# Antibody variants against a SleB domain cell wall hydrolase

A tryptophan near the end of a helix marked the site studied here, with a glutamate and an alanine on the same helix and charged loops close by. The target was a cell wall hydrolase SleB domain-containing protein, and the binder was an antibody Fv, made of the variable domains of a heavy chain (HC) and a light chain (LC). Every structure and effect on binding below was a computed guess, presumably reasonable but never measured.

Target sequence: MKLAWILWLSQLLPQTAADSLCLSTTVYLEARDQTLRGQQAVAEVALRRLDSGLWGDSMCQVVTARKQFAPTLVKPGTELKNTDAWADAVKIAFAAERNWALPQGQRKEIVPGASHFAANAIASPSWRNAYQVATIGDHTFYRVQKLRRRNAS

Starting design: VH: QVQLVQSGAEVKKPGASVKVSCKGSGYDITDYKIHWVRQAPGQRLEWIGEINPDNGNTKYNQKFKGRVTLTVDISASTAYMELSSLRSEDTAVYYCARALNDFGRERFDIWGQGTLVTVSS VL: DVVMTQSPLSLPVTPGEPASISCRSSQSLNYKHGLTLLNWYLQKPGQSPQLLIYGASIRFSGVPDRFSGSGSGTDFTLKISRVEAEDVGVYYCMQSYQYPFTFGQGTKVEIK

Computed backbone of the complex, before any changes:
């Protein structure tokens, strides 16, 4: 199944279903070869980004924003061939959304505050004021503190 | 202490414009959307629109989209609502409010004190 | 637009007695995972609105336990288990399910 088909389908769905589809796709493409905890952490980052409103107003906007997730999320020719990994990604995405539906004080947060992650093979991220939260599998998760540099720069 | 402080009452003639300010203090204004809500005398609350201060993105109630402009000056931690082509039915108290959003649960946790705008000929 | 309809519009109460306010939406406010995108606000005399309940049933921080919200779909209820003098004012429901956000007419609660 091609990413282009998933993105096309997401435009036909109510936003609630499209958001779940786009979150599942992100987990599959970013983390299908990671541990369960690593997949959950990726889902949590995407959900935290959606809540902030800083990366878009829908999960599909959040995950397709350039330079934010893997390049494969912005290349419509990408194929999702592993049906077992897809089923796992869907389960993880749904469970992450269910956890996020809890009031904020009742959630189980795996990577508290983390809005970014990078592959461990990348020596250092380019983000200013990035603070390491955890390393899980092949990813390091970061909280990035915003700087006020608007209007003056 | 987190608060939103609005500019003072305004008296305007029909056809004029008004610009209401809303200064946020005690928090980073770029972390939360600002919404605008009005209440005409004896009437229900009416949502006008919202702005994301970090990127300037806006959404407007269609009723007001042609006449309302929402802006933010980040360096001043101040949001603005400008309403043009004023009419007598625009007489209302105008509120700004900070929004929390949590998995689609958008809610207004901090409100400004309100600004009375009176439009009379 | 989602139309929000409250009843009653006026609710005189005796202190210490319960009160119940109904809110109905013109379409379902059910969001995924059992969430419902419905808020309750109180506007006390001469004050700005203040948040009481969000998600139909979640009390906002600092709101007394005597306030509770319930309902899903199109029908919602705010209950005050024992009304106090400080509870007087106008109560509004608001939907945040879709733009534009819309409020009910308000229910004026006053001591009789």

Numbering ran sequentially along each chain, without an antibody numbering scheme. Each variant was built on the current lead, initially the starting design, and compared with it.

## HC CDR3 and LC CDR1 along the target helices

HC R105V replaced a CDR3 arginine that hydrogen-bonded to the backbone of target W100, A101 and L102, while lying near the like charge of target R107. Once it was introduced, the antibody became a far weaker predicted binder. The variant could not be placed reliably on the target. Valine's side chain cannot donate hydrogen bonds, and that loss probably outweighed any relief from charge repulsion.

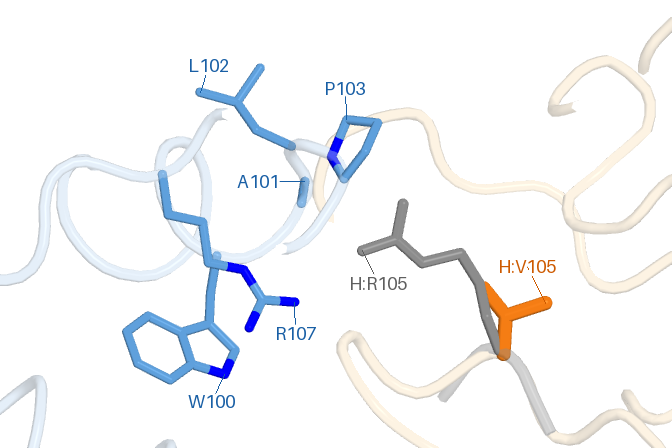
HC R105V laid onto the lead's pose near target W100, A101, L102 and R107, with the old side chain gray, the new one orange and target residues blue. Each close-up shows one of several predicted models, with close polar atoms joined by dashes; some don't hold up in repeat predictions, and the text doesn't count them.

HC D54E, LC K32S and LC L35H came together. HC D54 had rested against target L54, and LC L35 against target A101. LC K32 had hydrogen-bonded to target S20 and the T16 backbone and formed a salt bridge with target E97. The combination was predicted to be highly unfavorable for binding. No dependable arrangement emerged. Serine is too short to reproduce the lysine's network, a plausible cause, although the three effects could not be separated.

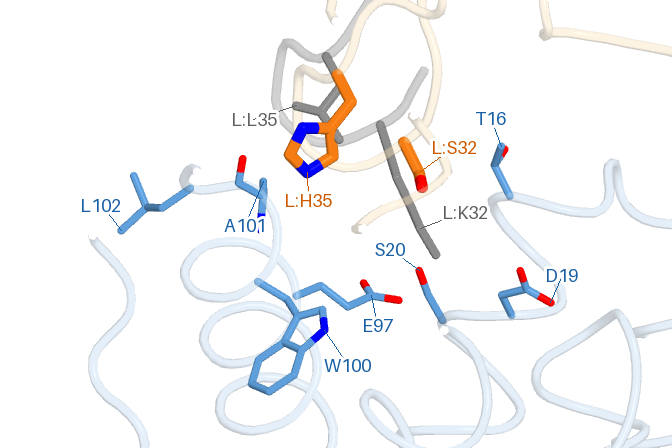
LC K32S and LC L35H superimposed on the lead's pose beside target T16, S20, E97 and A101.

Another variant combined HC D28N, HC D102E and LC K32T. HC D28 had no consistent partner, HC D102 formed a salt bridge with target R107 close to the acidic target D51, and LC K32 linked target T16, S20 and E97. With these mutations, affinity was expected to decrease. The new contacts were uncertain. Losing the lysine or lengthening the CDR3 acid might each have disturbed a salt bridge.

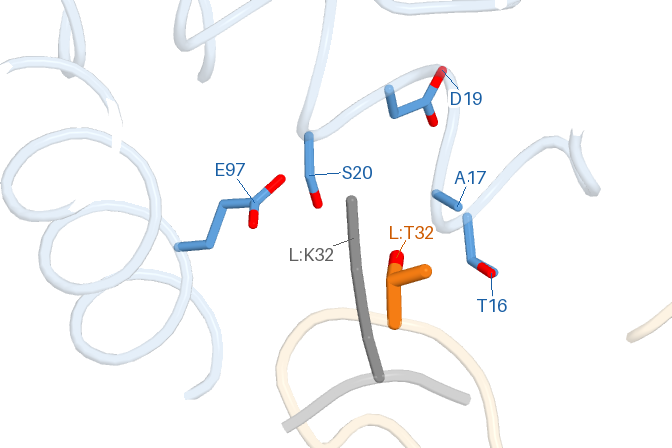
LC K32T set into the lead's pose among target T16, S20 and E97.

LC H33R changed a histidine that nestled against target F94, E97, R98 and A101 and hydrogen-bonded to E97. The modelled interface after this mutation was plausibly much less stable. Its geometry was unresolved, but the longer arginine may have fitted poorly against the helix and brought positive charge too near target R98.

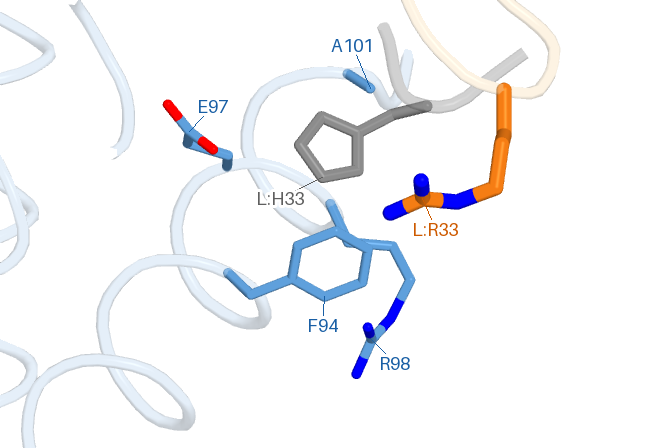
LC H33R overlaid on the lead's pose against target F94, E97, R98 and A101.

LC H33Y exchanged the same histidine, with its helix contacts and its bond to target E97, for a larger aromatic ring. Per the model, this probably lowered affinity sharply, and the starting design remained the current lead. There was no trustworthy placement to inspect. The extra bulk may have been hard to accommodate in the loop as it then stood.

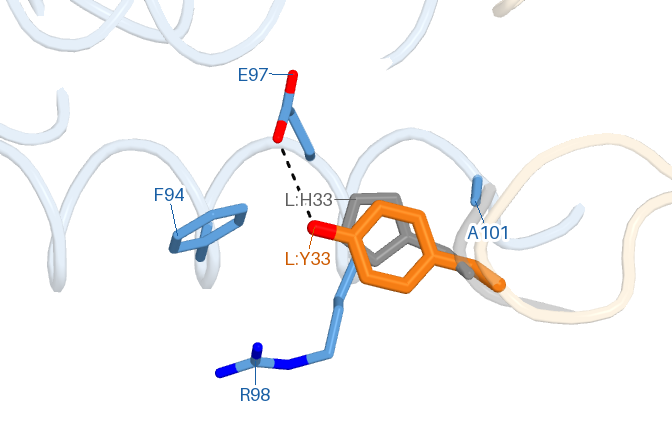
LC H33Y beside target F94, E97, R98 and A101.

## HC CDR2 and the charged contacts

HC D54Y replaced a CDR2 aspartate that lay against target L54. Once the tyrosine was in place, the antibody became a tighter predicted binder, and this variant became the current lead. The new residue touched the same leucine. An aromatic ring probably suited that nonpolar neighbour better than a carboxylate, which is costly to shield from water.

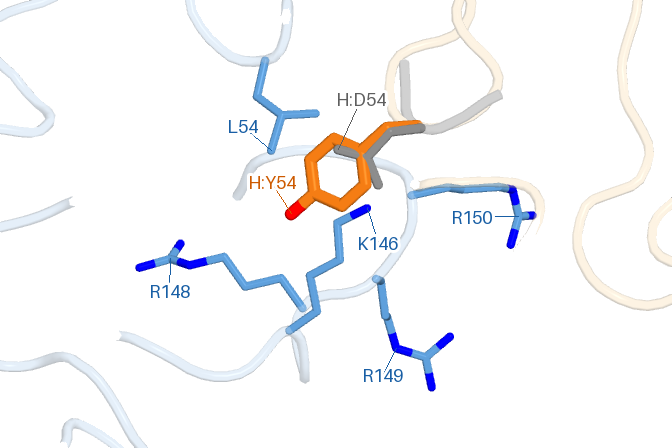
HC D54Y with target L54, K146, R148, R149 and R150.

HC D31N, HC N55D and HC R105K were introduced together. HC D31 had formed a salt bridge with target K146, HC N55 had only grazed target G53, L54 and R150, and HC R105 had bonded to the target backbone from W100 to L102. The set was computed to be strongly unfavorable for binding. Without a reliable complex, the cause stayed open. Asparagine removed the charge facing target K146, and lysine cannot reproduce arginine's spread of hydrogen bond donors, so either could have contributed.

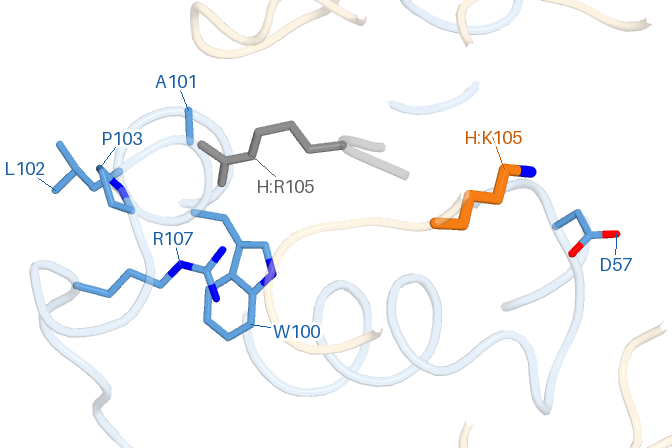
HC R105K placed on the lead's pose near target W100, A101, L102 and R107.

HC K59H altered a lysine that formed a salt bridge with target D57. With histidine there, affinity was expected to fall steeply. The binding orientation became uncertain. Histidine is shorter and mostly uncharged at neutral pH, so it probably could not sustain the ion pair.

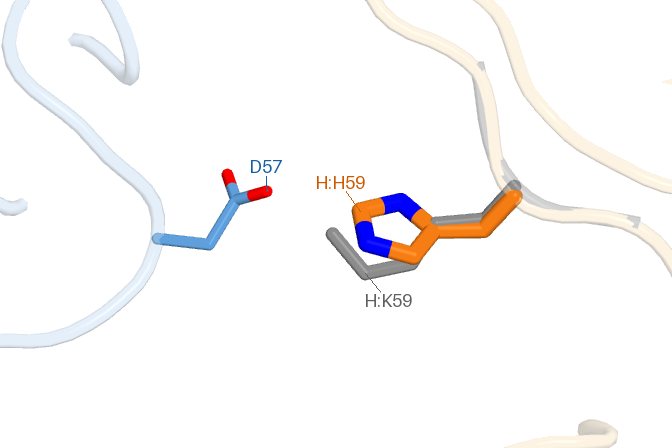
HC K59H laid onto the lead's pose opposite target D57.

HC D28I, HC D102K and LC K32R made up the next variant. HC D28 had brushed target K146, HC D102 had paired with target R107, and LC K32 had engaged target T16, S20 and E97. The predicted interface afterwards was plausibly far less stable, so the current lead still carried only HC D54Y. No new contacts could be assigned with confidence. Reversing the charge beside target R107 was a likely liability, though it was not tested alone.

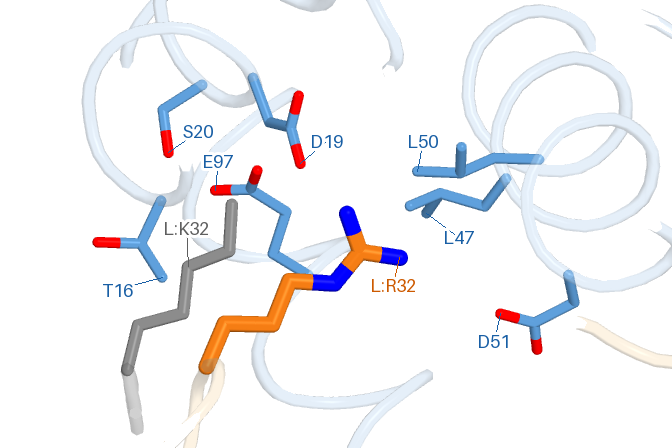
LC K32R among target T16, D19, S20 and E97.

## LC CDR1 around target A101

LC L35V shortened a leucine that leaned on target A101. Per the model, this probably boosted affinity greatly, and the variant became the current lead. Valine still met the same alanine, so the contacts alone did not explain the gain. A compact side chain may have let the loop settle more comfortably against the helix.

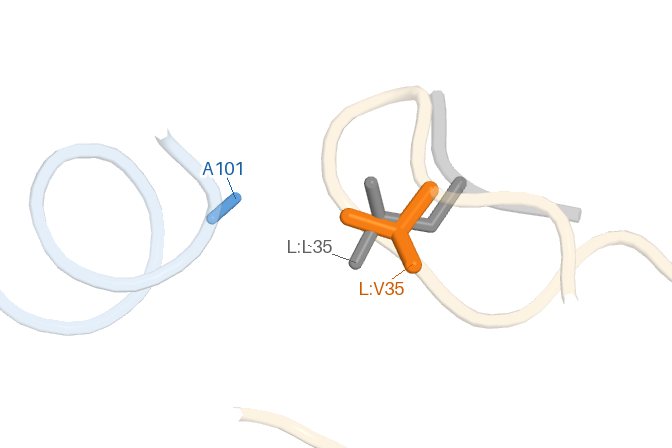
LC L35V next to target A101.

LC V35W then put a large ring system in place of that valine against target A101. Once it was introduced, the antibody became a much weaker binder in the prediction, and valine was retained. The variant found no convincing position on the target. Crowding was the likely reason, consistent with valine having outperformed leucine.

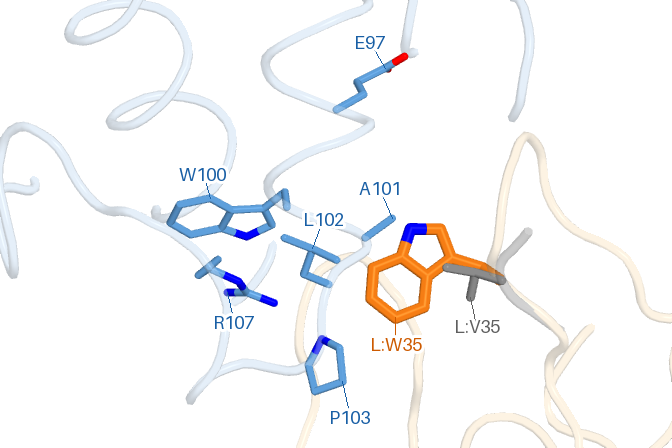
LC V35W superimposed on the lead's pose near target W100, A101, L102 and P103.

LC H33Y was tried again, now alongside HC D54Y and LC L35V. The histidine still contacted target F94, E97, R98 and A101. This time the mutation was predicted to be about neutral for binding, and the current lead kept histidine. Tyrosine preserved the hydrogen bond to target E97 and lay against E97, R98 and A101, though no longer F94. The smaller neighbour at LC 35 may have made room for it, but the two backgrounds also differed at HC 54.

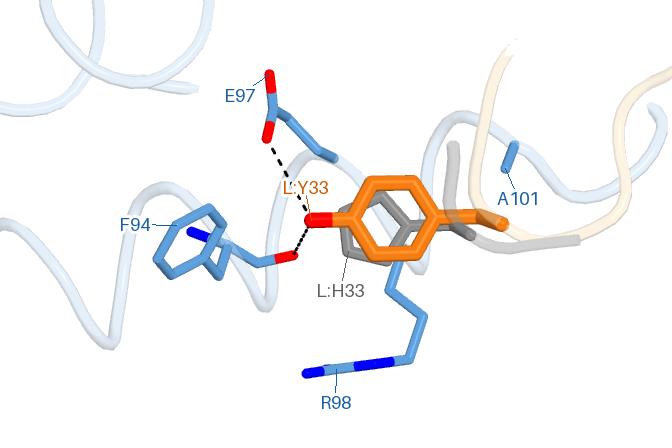
LC H33Y facing target F94, E97, R98 and A101.

## The HC loops and their surroundings

HC N52L, HC E106I and LC Y99L came as a group. HC N52 had hydrogen-bonded to the backbone of target G53, while the other two had no lasting contact with the target. With these mutations, affinity was expected to increase, and all three passed into the current lead. HC L52 gave up the hydrogen bond and settled against target L54, while HC I106 and LC L99 still lacked steady partners. More nonpolar contact around target L54 was a plausible explanation, but indirect effects of the other two mutations could not be excluded.

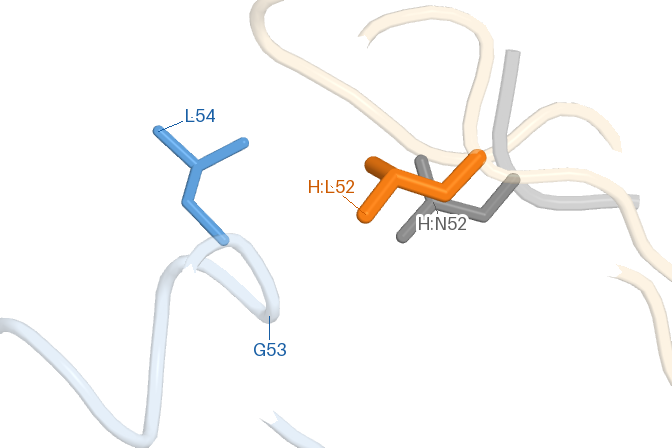
HC N52L beside target G53 and L54.

HC F103R replaced a phenylalanine that sat among target L47, E97, W100 and A101, with its backbone hydrogen-bonded to target D51. The computed interface after this mutation was plausibly far less stable, and phenylalanine stayed. No well-defined complex was obtained. Arginine probably could not fill this largely nonpolar pocket as the ring had, and burying its charge would have been costly despite the nearby acids.

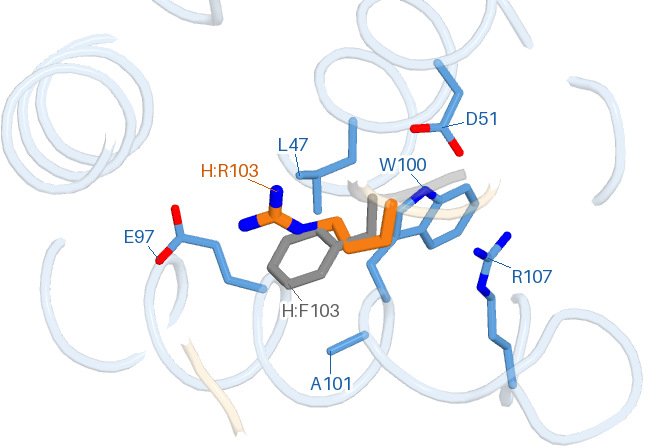
HC F103R among target L47, D51, E97, W100 and A101.

HC D28N, on its own, removed the charge from an aspartate that only skimmed target K146. Per the model, it probably left affinity about unchanged, and it was not carried forward. The asparagine made no persistent contact, as suited a peripheral position. This suggested that the earlier predicted loss with HC D28N owed more to HC D102E or LC K32T, although the lead had changed since.

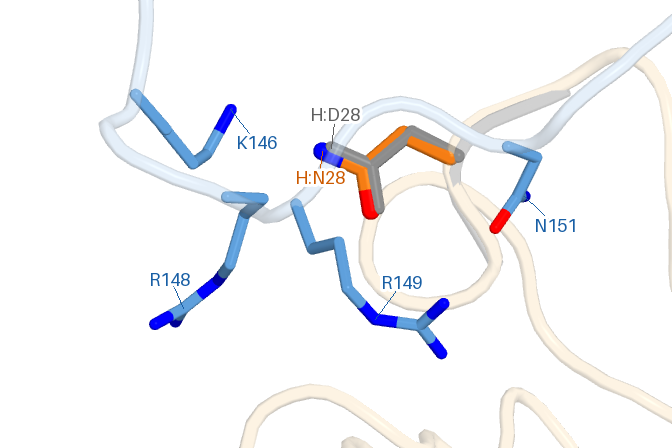
HC D28N near target K146, R148, R149 and N151.

## The whole interface

The best design carried HC N52L, D54Y and E106I together with LC L35V and Y99L. It was predicted to bind far better than the starting design, and its interface was modelled with confidence.

Final design: VH: QVQLVQSGAEVKKPGASVKVSCKGSGYDITDYKIHWVRQAPGQRLEWIGEILPYNGNTKYNQKFKGRVTLTVDISASTAYMELSSLRSEDTAVYYCARALNDFGRIRFDIWGQGTLVTVSS VL: DVVMTQSPLSLPVTPGEPASISCRSSQSLNYKHGVTLLNWYLQKPGQSPQLLIYGASIRFSGVPDRFSGSGSGTDFTLKISRVEAEDVGVYYCMQSYQLPFTFGQGTKVEIK

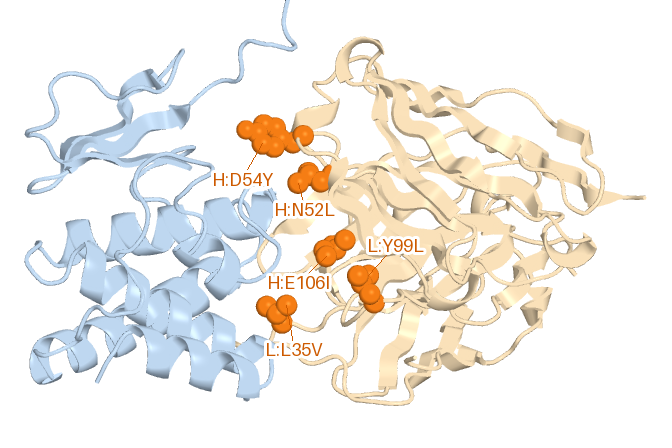
The whole final complex, with the target pale blue, the binder pale orange and the side chains that differ from the start as orange spheres.

Along the helix bearing target W100, the predictions favored an aromatic ring at HC 103, an arginine at HC 105 to bond with the target backbone, and a compact valine at LC 35 against target A101. Histidine suited LC 33 throughout, whereas tyrosine was tolerated only in a later background. Around target L54, they favored tyrosine at HC 54 and, less certainly, leucine at HC 52.

The favored designs also kept complementary charges: HC K33 and K59 opposite target D57, HC D31 opposite target K146, HC D102 opposite target R107, and LC K32 opposite target E97. Of these, only HC K59 was tested alone. The predictions argued against losing that lysine or HC R105, placing arginine at HC 103 or LC 33, and putting a bulky side chain at LC 35.